Designing an antibody against the arginine repressor

A glutamate juts from the end of a helix in our target, the arginine repressor, offering both a negative charge and a backbone oxygen to the starting antibody. Every structure and binding outcome here is computed, not measured.

Target: MKQQRHGSIRTLLETSTVTNQDDLRKKLAKLGFIVTQATLSRDIHELRIYKGPNGYALPSTVVEEDDEDPGIKETLENFGLKVRQAQNLLVVITTTGSAQPIAAALDYEDWPEVIGTIAGDDTVLVICKDSKEAGTLKARMEGMIG

Starting antibody: VH: EVQLQQSGPVLVKPGASVKISCKASGYTFTDYAIHWVRQSNGKSLEWIGRIFPNNGRTSYKHNFKDKASLTVDKSSSTAYMELHSLTSEDSAVYYCARMVIPYWGQGTTLTVSS VL: QAVVTQESALTTSPGETVTLTCRSSTGAGIWGHFANWVQEKPDHLFTGLIAGASVRSPGVPARFSGSLIGDKAALTITGAQTEDEAIYFCALFIKGRWVFGGGTKLTVL

The predicted pose of the binder on its target:
Amino acid sequence: MKQQRHGSIRTLLETSTVTNQDDLRKKLAKLGFIVTQATLSRDIHELRIYKGPNGYALPSTVVEEDDEDPGIKETLENFGLKVRQAQNLLVVITTTGSAQPIAAALDYEDWPEVIGTIAGDDTVLVICKDSKEAGTLKARMEGMIG
Amino acid sequence: EVQLQQSGPVLVKPGASVKISCKASGYTFTDYAIHWVRQSNGKSLEWIGRIFPNNGRTSYKHNFKDKASLTVDKSSSTAYMELHSLTSEDSAVYYCARMVIPYWGQGTTLTVSS
Amino acid sequence: QAVVTQESALTTSPGETVTLTCRSSTGAGIWGHFANWVQEKPDHLFTGLIAGASVRSPGVPARFSGSLIGDKAALTITGAQTEDEAIYFCALFIKGRWVFGGGTKLTVL
């Protein structure tokens, strides 16, 4: 609930002009969040929202630092647990629900060792040409997991 | 009733620039950002950027920073997107939209052909 | 950068309930991300359906509902109708930018 409310506040500030706290409260209410002014004041502080010449704004580091394409390195650092090898296959064990993001990042990276991937919920099967390329890729991925 | 009415289809040669318009009605134009999105042939939607009409502040997806320029004319409640240095890969349908609550323009087909 | 994943296609029948899902590659789930659903019908007609995971846009039939389920945003059509045959896009607001899923083609037979 709080994460969803904070996400909605961030989105409202980047999709509409919000001039004061009551305006923010009204816009949040249209999105299904009924909150007190005290709660909203805490949210503003926690999100580091400031009032600029044209209304409420987020710090530039929150908005302008968006990484459009999280690389496979960042994705494995955040969600990869271990990599196991069987012949030309790698089994990438992930945190719960993270297999699809890792597989998508692998597909996007387009590494030549990777012929394809299949993702479950917490496991990605990575298909390589042969055991040598799988071994090289395993070491690379393990280095990114840490 | 909120409406976003876009300019008509455009056919241009590679290297040209084009300016697509989006006229807003049914709400206070300066209260909401106008977002631009493209749909490449047969597939996915890509967010290009947005502009706040009240002050002209823009934000772009990284790969569109040098491709697109967003402006507004407050007196006519019209947003514009200028696309630069066009190639055939820029051929798509381009939409203006409000994203919260979502309202979409009818789209502008851009064809870049030699 | 973030990738938003949807089913490529689903088939349902009139009167049935169907659920479309939307997941972010960031892996943290979608609780901190604002989610929108939009419908594309023939002639490139886009209609906003859901804002903020669950709020229906004005004029959208009550059979459309949005929710958050685990790490996914979900669009549920309760009692699907033949006119619901369309492509459905999910859009997530992630770190100041909108990221669209690949769209789900819903066939109603």

Numbering runs sequentially along each chain. Antibody residues are marked heavy-chain or light-chain; the rest are the target's. Each candidate is compared with the baseline, the best design so far.

Q: Should we worry about mutating heavy-chain Arg50 to Lys and light-chain Trp31 to Ile?

A: No, binding is predicted to improve. Lysine keeps arginine's salt bridge and hydrogen bond to Glu14. Isoleucine still rests against Gln3 but loses a backbone hydrogen bond to Gln4 as the antibody shifts. These contacts don't explain the gain. Both mutations enter the baseline.

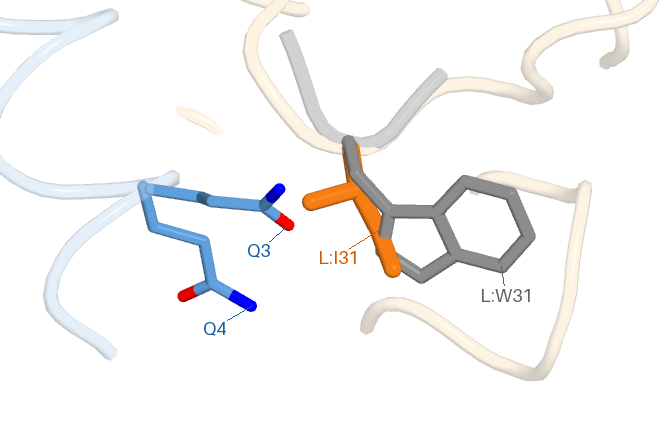
Light-chain Trp31 to Ile, overlaid near Gln3 and Gln4, with the old side chain gray, the new orange and the target blue. Only one of the repeated predictions is pictured each time, with dashes for its possible hydrogen bonds; the text follows the consensus of the predictions, so the two can differ.

Q: Does heavy-chain Lys50 to Arg, with light-chain Val55 to Ala, help or hurt?

A: It hurts predicted binding. In a shifted pose, arginine reaches the Glu14 backbone but misses the salt bridge. Alanine still meets Leu31, though with less hydrophobic surface to offer. Either could be responsible.

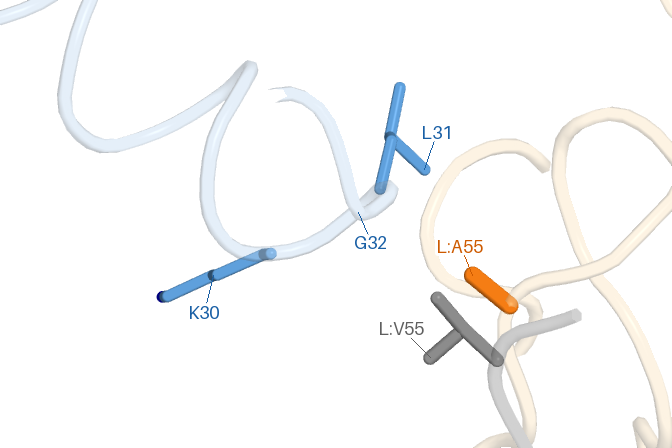
Light-chain Val55 to Ala beside Leu31.

Q: What do heavy-chain Asp31 to Glu and heavy-chain Phe52 to Val do to binding?

A: They greatly impair predicted binding, leaving no reliable pose. In the baseline, the aspartate bonds backbone to backbone with Thr17, and the phenylalanine lies across Glu14, Thr15 and Ser16. Valine is probably too small to cover that stretch.

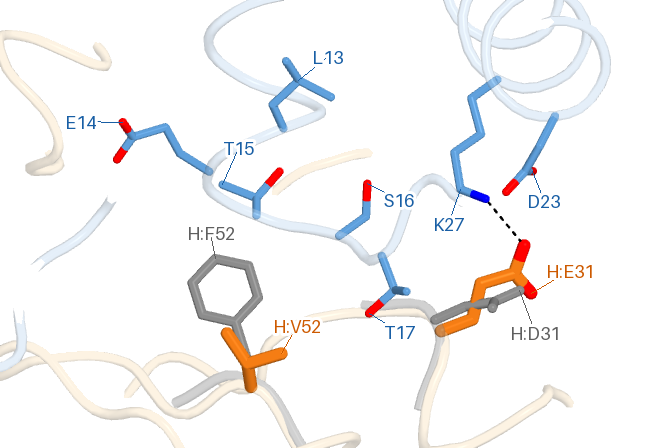
Heavy-chain Asp31 to Glu and heavy-chain Phe52 to Val along Leu13 through Thr17.

Q: Do light-chain Val55 to Asn and light-chain Arg97 to Gln hurt?

A: Yes, modelled binding worsens. Asparagine keeps valine's contact with Leu31 and adds a hydrogen bond to the Lys30 backbone. Glutamine grazes Asp66, where arginine has no steady partner. The new bond may not repay placing a polar group against leucine.

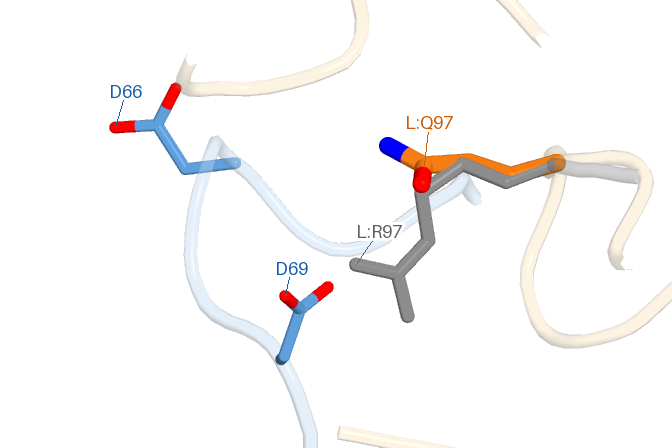
Light-chain Arg97 to Gln, overlaid near Asp66 and Asp69.

Q: Might light-chain Phe34 to Glu and light-chain Gly96 to Tyr wreck binding?

A: Yes, predicted binding is far worse, with no dependable pose. Phenylalanine nestles against Ser8, Thr11 and Leu31, where burying a charge would probably be costly. The glycine, just brushing Glu14, may leave no room for tyrosine.

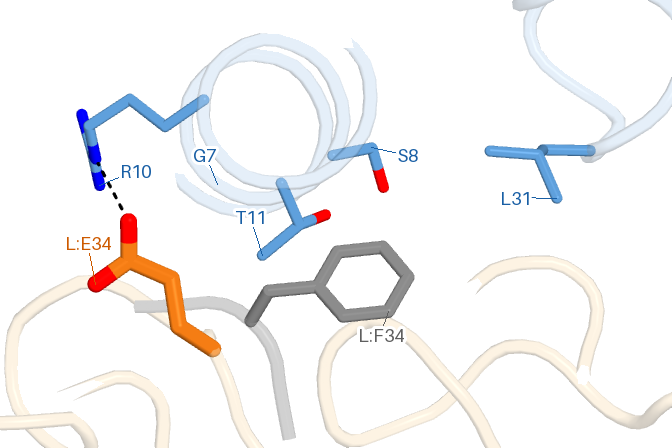
Light-chain Phe34 to Glu among Ser8, Thr11 and Leu31.

Q: Does heavy-chain Asp31 to Glu help or hurt when paired with heavy-chain Phe52 to Ile?

A: The pair hurts predicted binding. Glutamate keeps the Thr17 backbone bond and gains a salt bridge to Lys27, but approaches negatively charged Asp23. Isoleucine only skims the target, and the shifted antibody loses other hydrogen bonds to Thr17 and target Asn54. Still, the loss is milder than in the otherwise identical valine candidate, suggesting that hydrophobic bulk matters here.

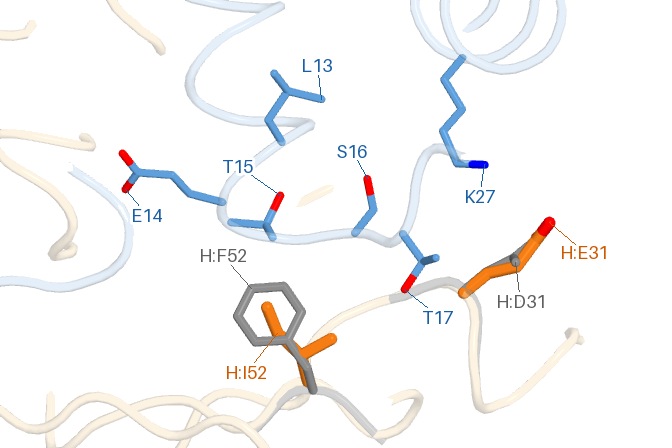
Heavy-chain Asp31 to Glu and heavy-chain Phe52 to Ile near Glu14, Thr17 and Lys27.

Q: How do light-chain His33 to Lys and light-chain Phe93 to Glu affect binding?

A: They enhance predicted binding. Phenylalanine's contact with Thr11, Glu14 and Thr15 gives way to a glutamate hydrogen-bonded to Thr11, while light-chain Trp98 settles against both threonines. Lysine only brushes Gln4, where histidine has no steady contact. Satisfying the Thr11 hydroxyl is a plausible reason, though neither mutation is tested alone. Both join the baseline.

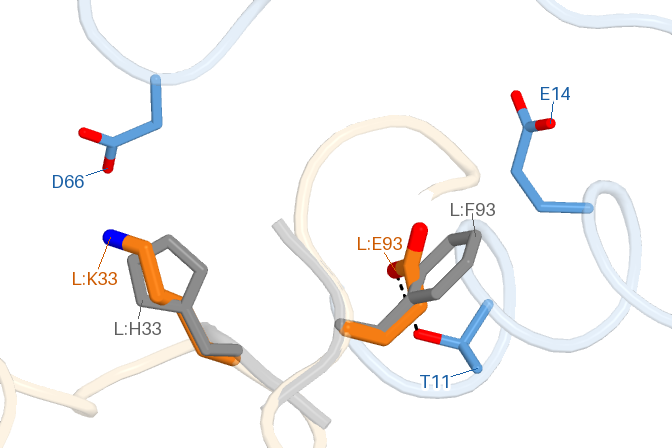
Light-chain Phe93 to Glu and light-chain His33 to Lys, overlaid with Thr11, Glu14 and Asp66.

Q: Does binding suffer with heavy-chain Lys50 to Tyr and heavy-chain Phe52 to Lys?

A: Yes, the predicted loss is large. Tyrosine hardly reaches Glu14, giving up the salt bridge and hydrogen bond. The new lysine bonds to the Leu13 and Glu14 backbones in a shifted pose, but that apparently cannot replace the original charge pair and the phenylalanine's broad cover.

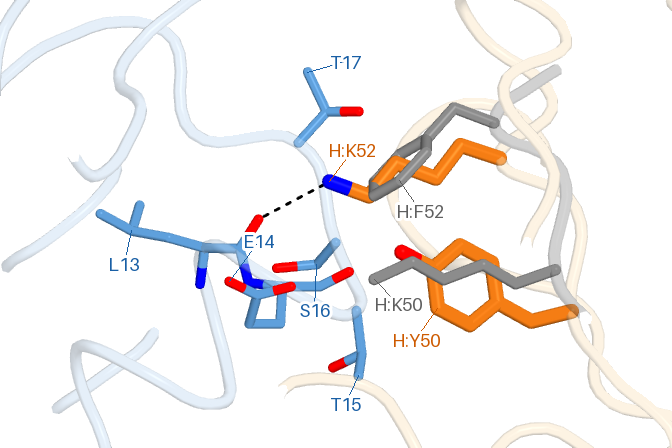
Heavy-chain Lys50 to Tyr and heavy-chain Phe52 to Lys around Leu13, Glu14 and Thr15.

Q: Are light-chain Gly32 to Thr and light-chain Arg97 to Gln cause for concern?

A: Yes, binding is predicted to worsen sharply. Glycine lies lightly against Gln3, Gln4, Gly7 and Arg10; threonine meets only Gln3 and may push the antibody aside. In this baseline the arginine forms a salt bridge with Glu68, which neutral glutamine loses.

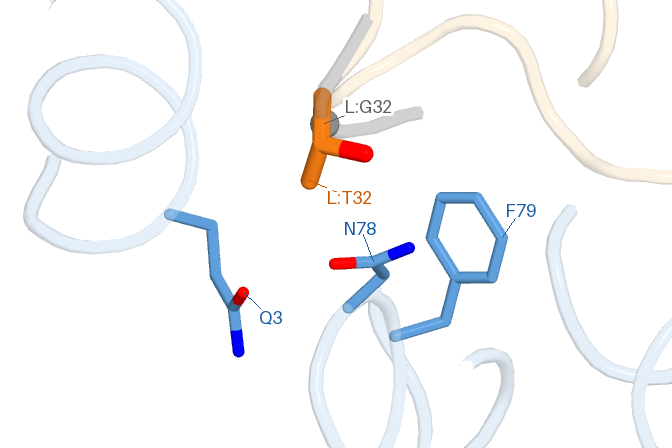
Light-chain Gly32 to Thr, overlaid near Gln3, Asn78 and Phe79.

Q: Do light-chain Gly32 to Leu and light-chain Arg97 to Tyr help or hurt?

A: They hurt predicted binding badly, and no convincing pose emerges. Leucine may crowd the helix that glycine approaches, while tyrosine has no positive charge to offer Glu68.

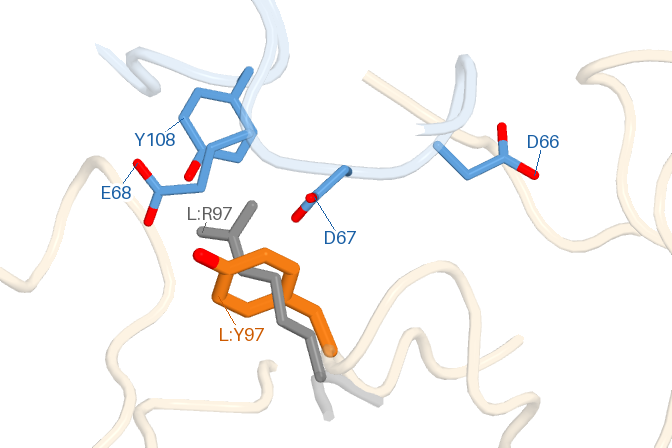
Light-chain Arg97 to Tyr, laid onto the baseline pose near Glu68 and Tyr108.

Q: What happens with light-chain Gly27 to Asn and light-chain Lys33 to Arg?

A: Predicted binding is essentially unchanged. Asparagine grazes Glu74, where glycine has no steady partner, and arginine adds a faint touch of Glu68 to lysine's brush with Gln4. The pose moves, but such marginal contacts probably contribute little. The baseline stands.

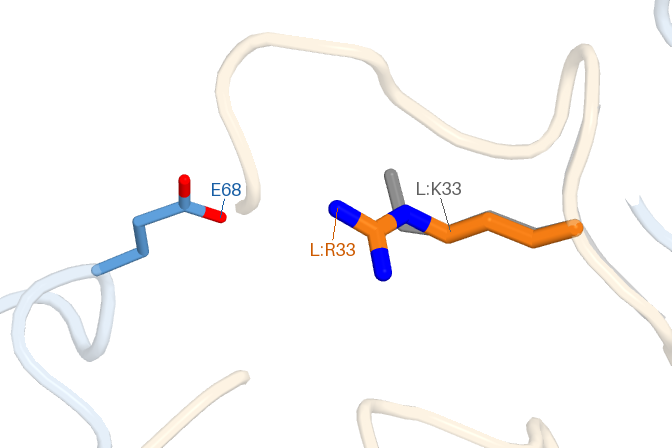
Light-chain Lys33 to Arg, overlaid near Glu68.

Q: Do heavy-chain Ala33 to Arg and heavy-chain Phe52 to Val hurt binding?

A: Yes, severely in the prediction, which cannot place the antibody reliably. Alanine sits against Thr15, their backbones hydrogen-bonded, so arginine may not fit. Valine again removes the ring covering Glu14 through Ser16, so we cannot single out arginine.

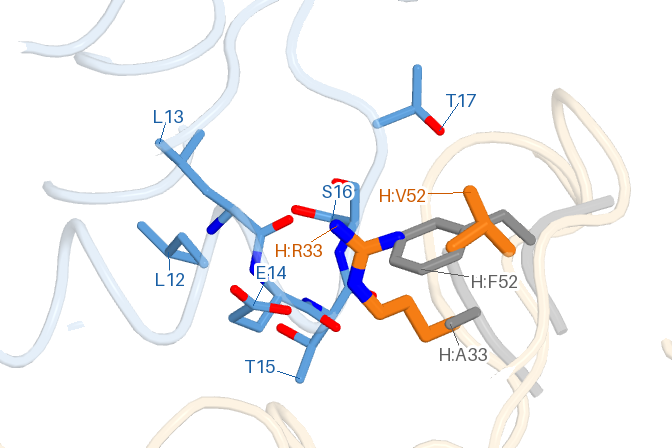
Heavy-chain Ala33 to Arg and heavy-chain Phe52 to Val, laid onto the baseline pose along Leu12 through Thr17.

Q: Should we worry about heavy-chain Asn55 to Val with light-chain Thr26 to Ile?

A: Yes, expected binding falls steeply, and the pose is uncertain. The asparagine hydrogen-bonds to target Asn54, which valine's side chain cannot do. The threonine has no steady target contact, so any effect there may be indirect.

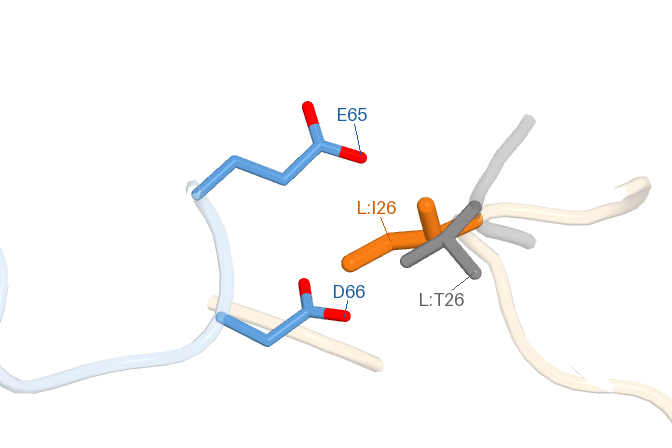
Light-chain Thr26 to Ile, laid onto the baseline pose near Glu65 and Asp66.

Q: Does light-chain Gly32 to Leu help or hurt alongside light-chain Ile94 to Leu?

A: The pair greatly hurts predicted binding and yields no trustworthy pose. The isoleucine has no steady hold on the target, whereas the glycine lies close to the helix. Every candidate replacing this glycine fares far worse, suggesting a need for its size or flexibility, though each carries a second mutation.

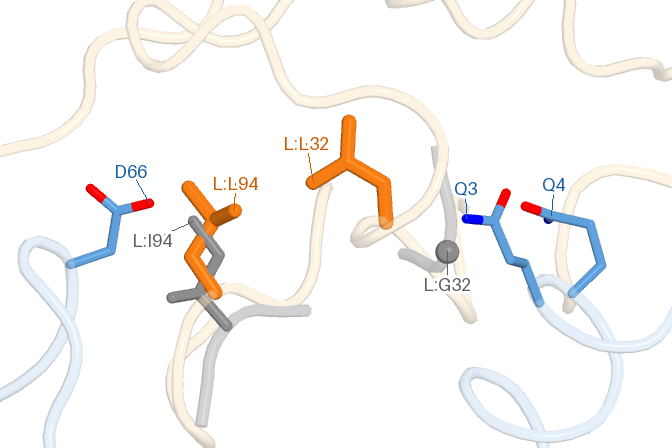
Light-chain Gly32 to Leu and light-chain Ile94 to Leu, laid onto the baseline pose with Gln3, Gln4 and Asp66.

Q: What do heavy-chain Asn54 to His and light-chain Gly96 to Tyr do?

A: They strongly impair modelled binding, leaving the pose unresolved. Histidine may fail to reproduce asparagine's hydrogen bond to Thr17, and tyrosine may again crowd the glycine's spot near Glu14.

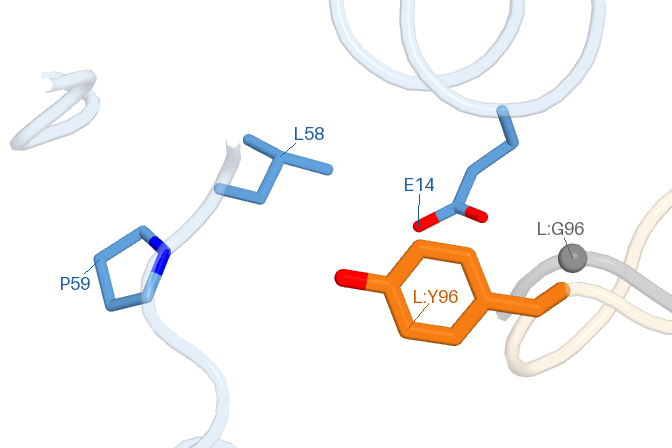
Light-chain Gly96 to Tyr, laid onto the baseline pose near Glu14, Leu58 and Pro59.

The best design carries heavy-chain Arg50 to Lys and the light-chain mutations Trp31 to Ile, His33 to Lys and Phe93 to Glu. It is predicted to bind far better than the start, with moderate confidence in its interface.

Final antibody: VH: EVQLQQSGPVLVKPGASVKISCKASGYTFTDYAIHWVRQSNGKSLEWIGKIFPNNGRTSYKHNFKDKASLTVDKSSSTAYMELHSLTSEDSAVYYCARMVIPYWGQGTTLTVSS VL: QAVVTQESALTTSPGETVTLTCRSSTGAGIIGKFANWVQEKPDHLFTGLIAGASVRSPGVPARFSGSLIGDKAALTITGAQTEDEAIYFCALEIKGRWVFGGGTKLTVL

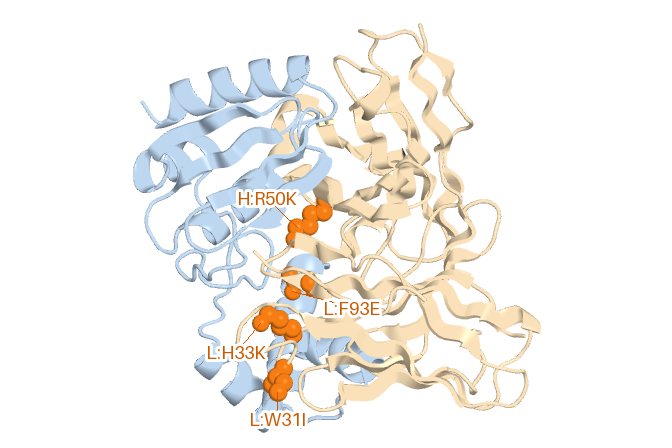
The final complex, with the target pale blue, the antibody pale orange and mutated side chains as orange spheres.

So what does this target want? Since the mutations come in pairs, most single preferences are inferences. The predictions favor a grip on Thr11 through Thr17. On the heavy-chain side, that means a positive lysine at 50 for Glu14, an aromatic ring at 52, a small residue at 33, and hydrogen-bonding asparagines at 54 and 55. On the light-chain side, they favor glutamate at 93 for Thr11, hydrophobic residues at 34 and 55 around Leu31, and arginine at 97 near Glu68. They disfavor enlarging light-chain Gly32 or light-chain Gly96, burying a charge at light-chain position 34, and trading away heavy-chain Phe52, even for new hydrogen bonds.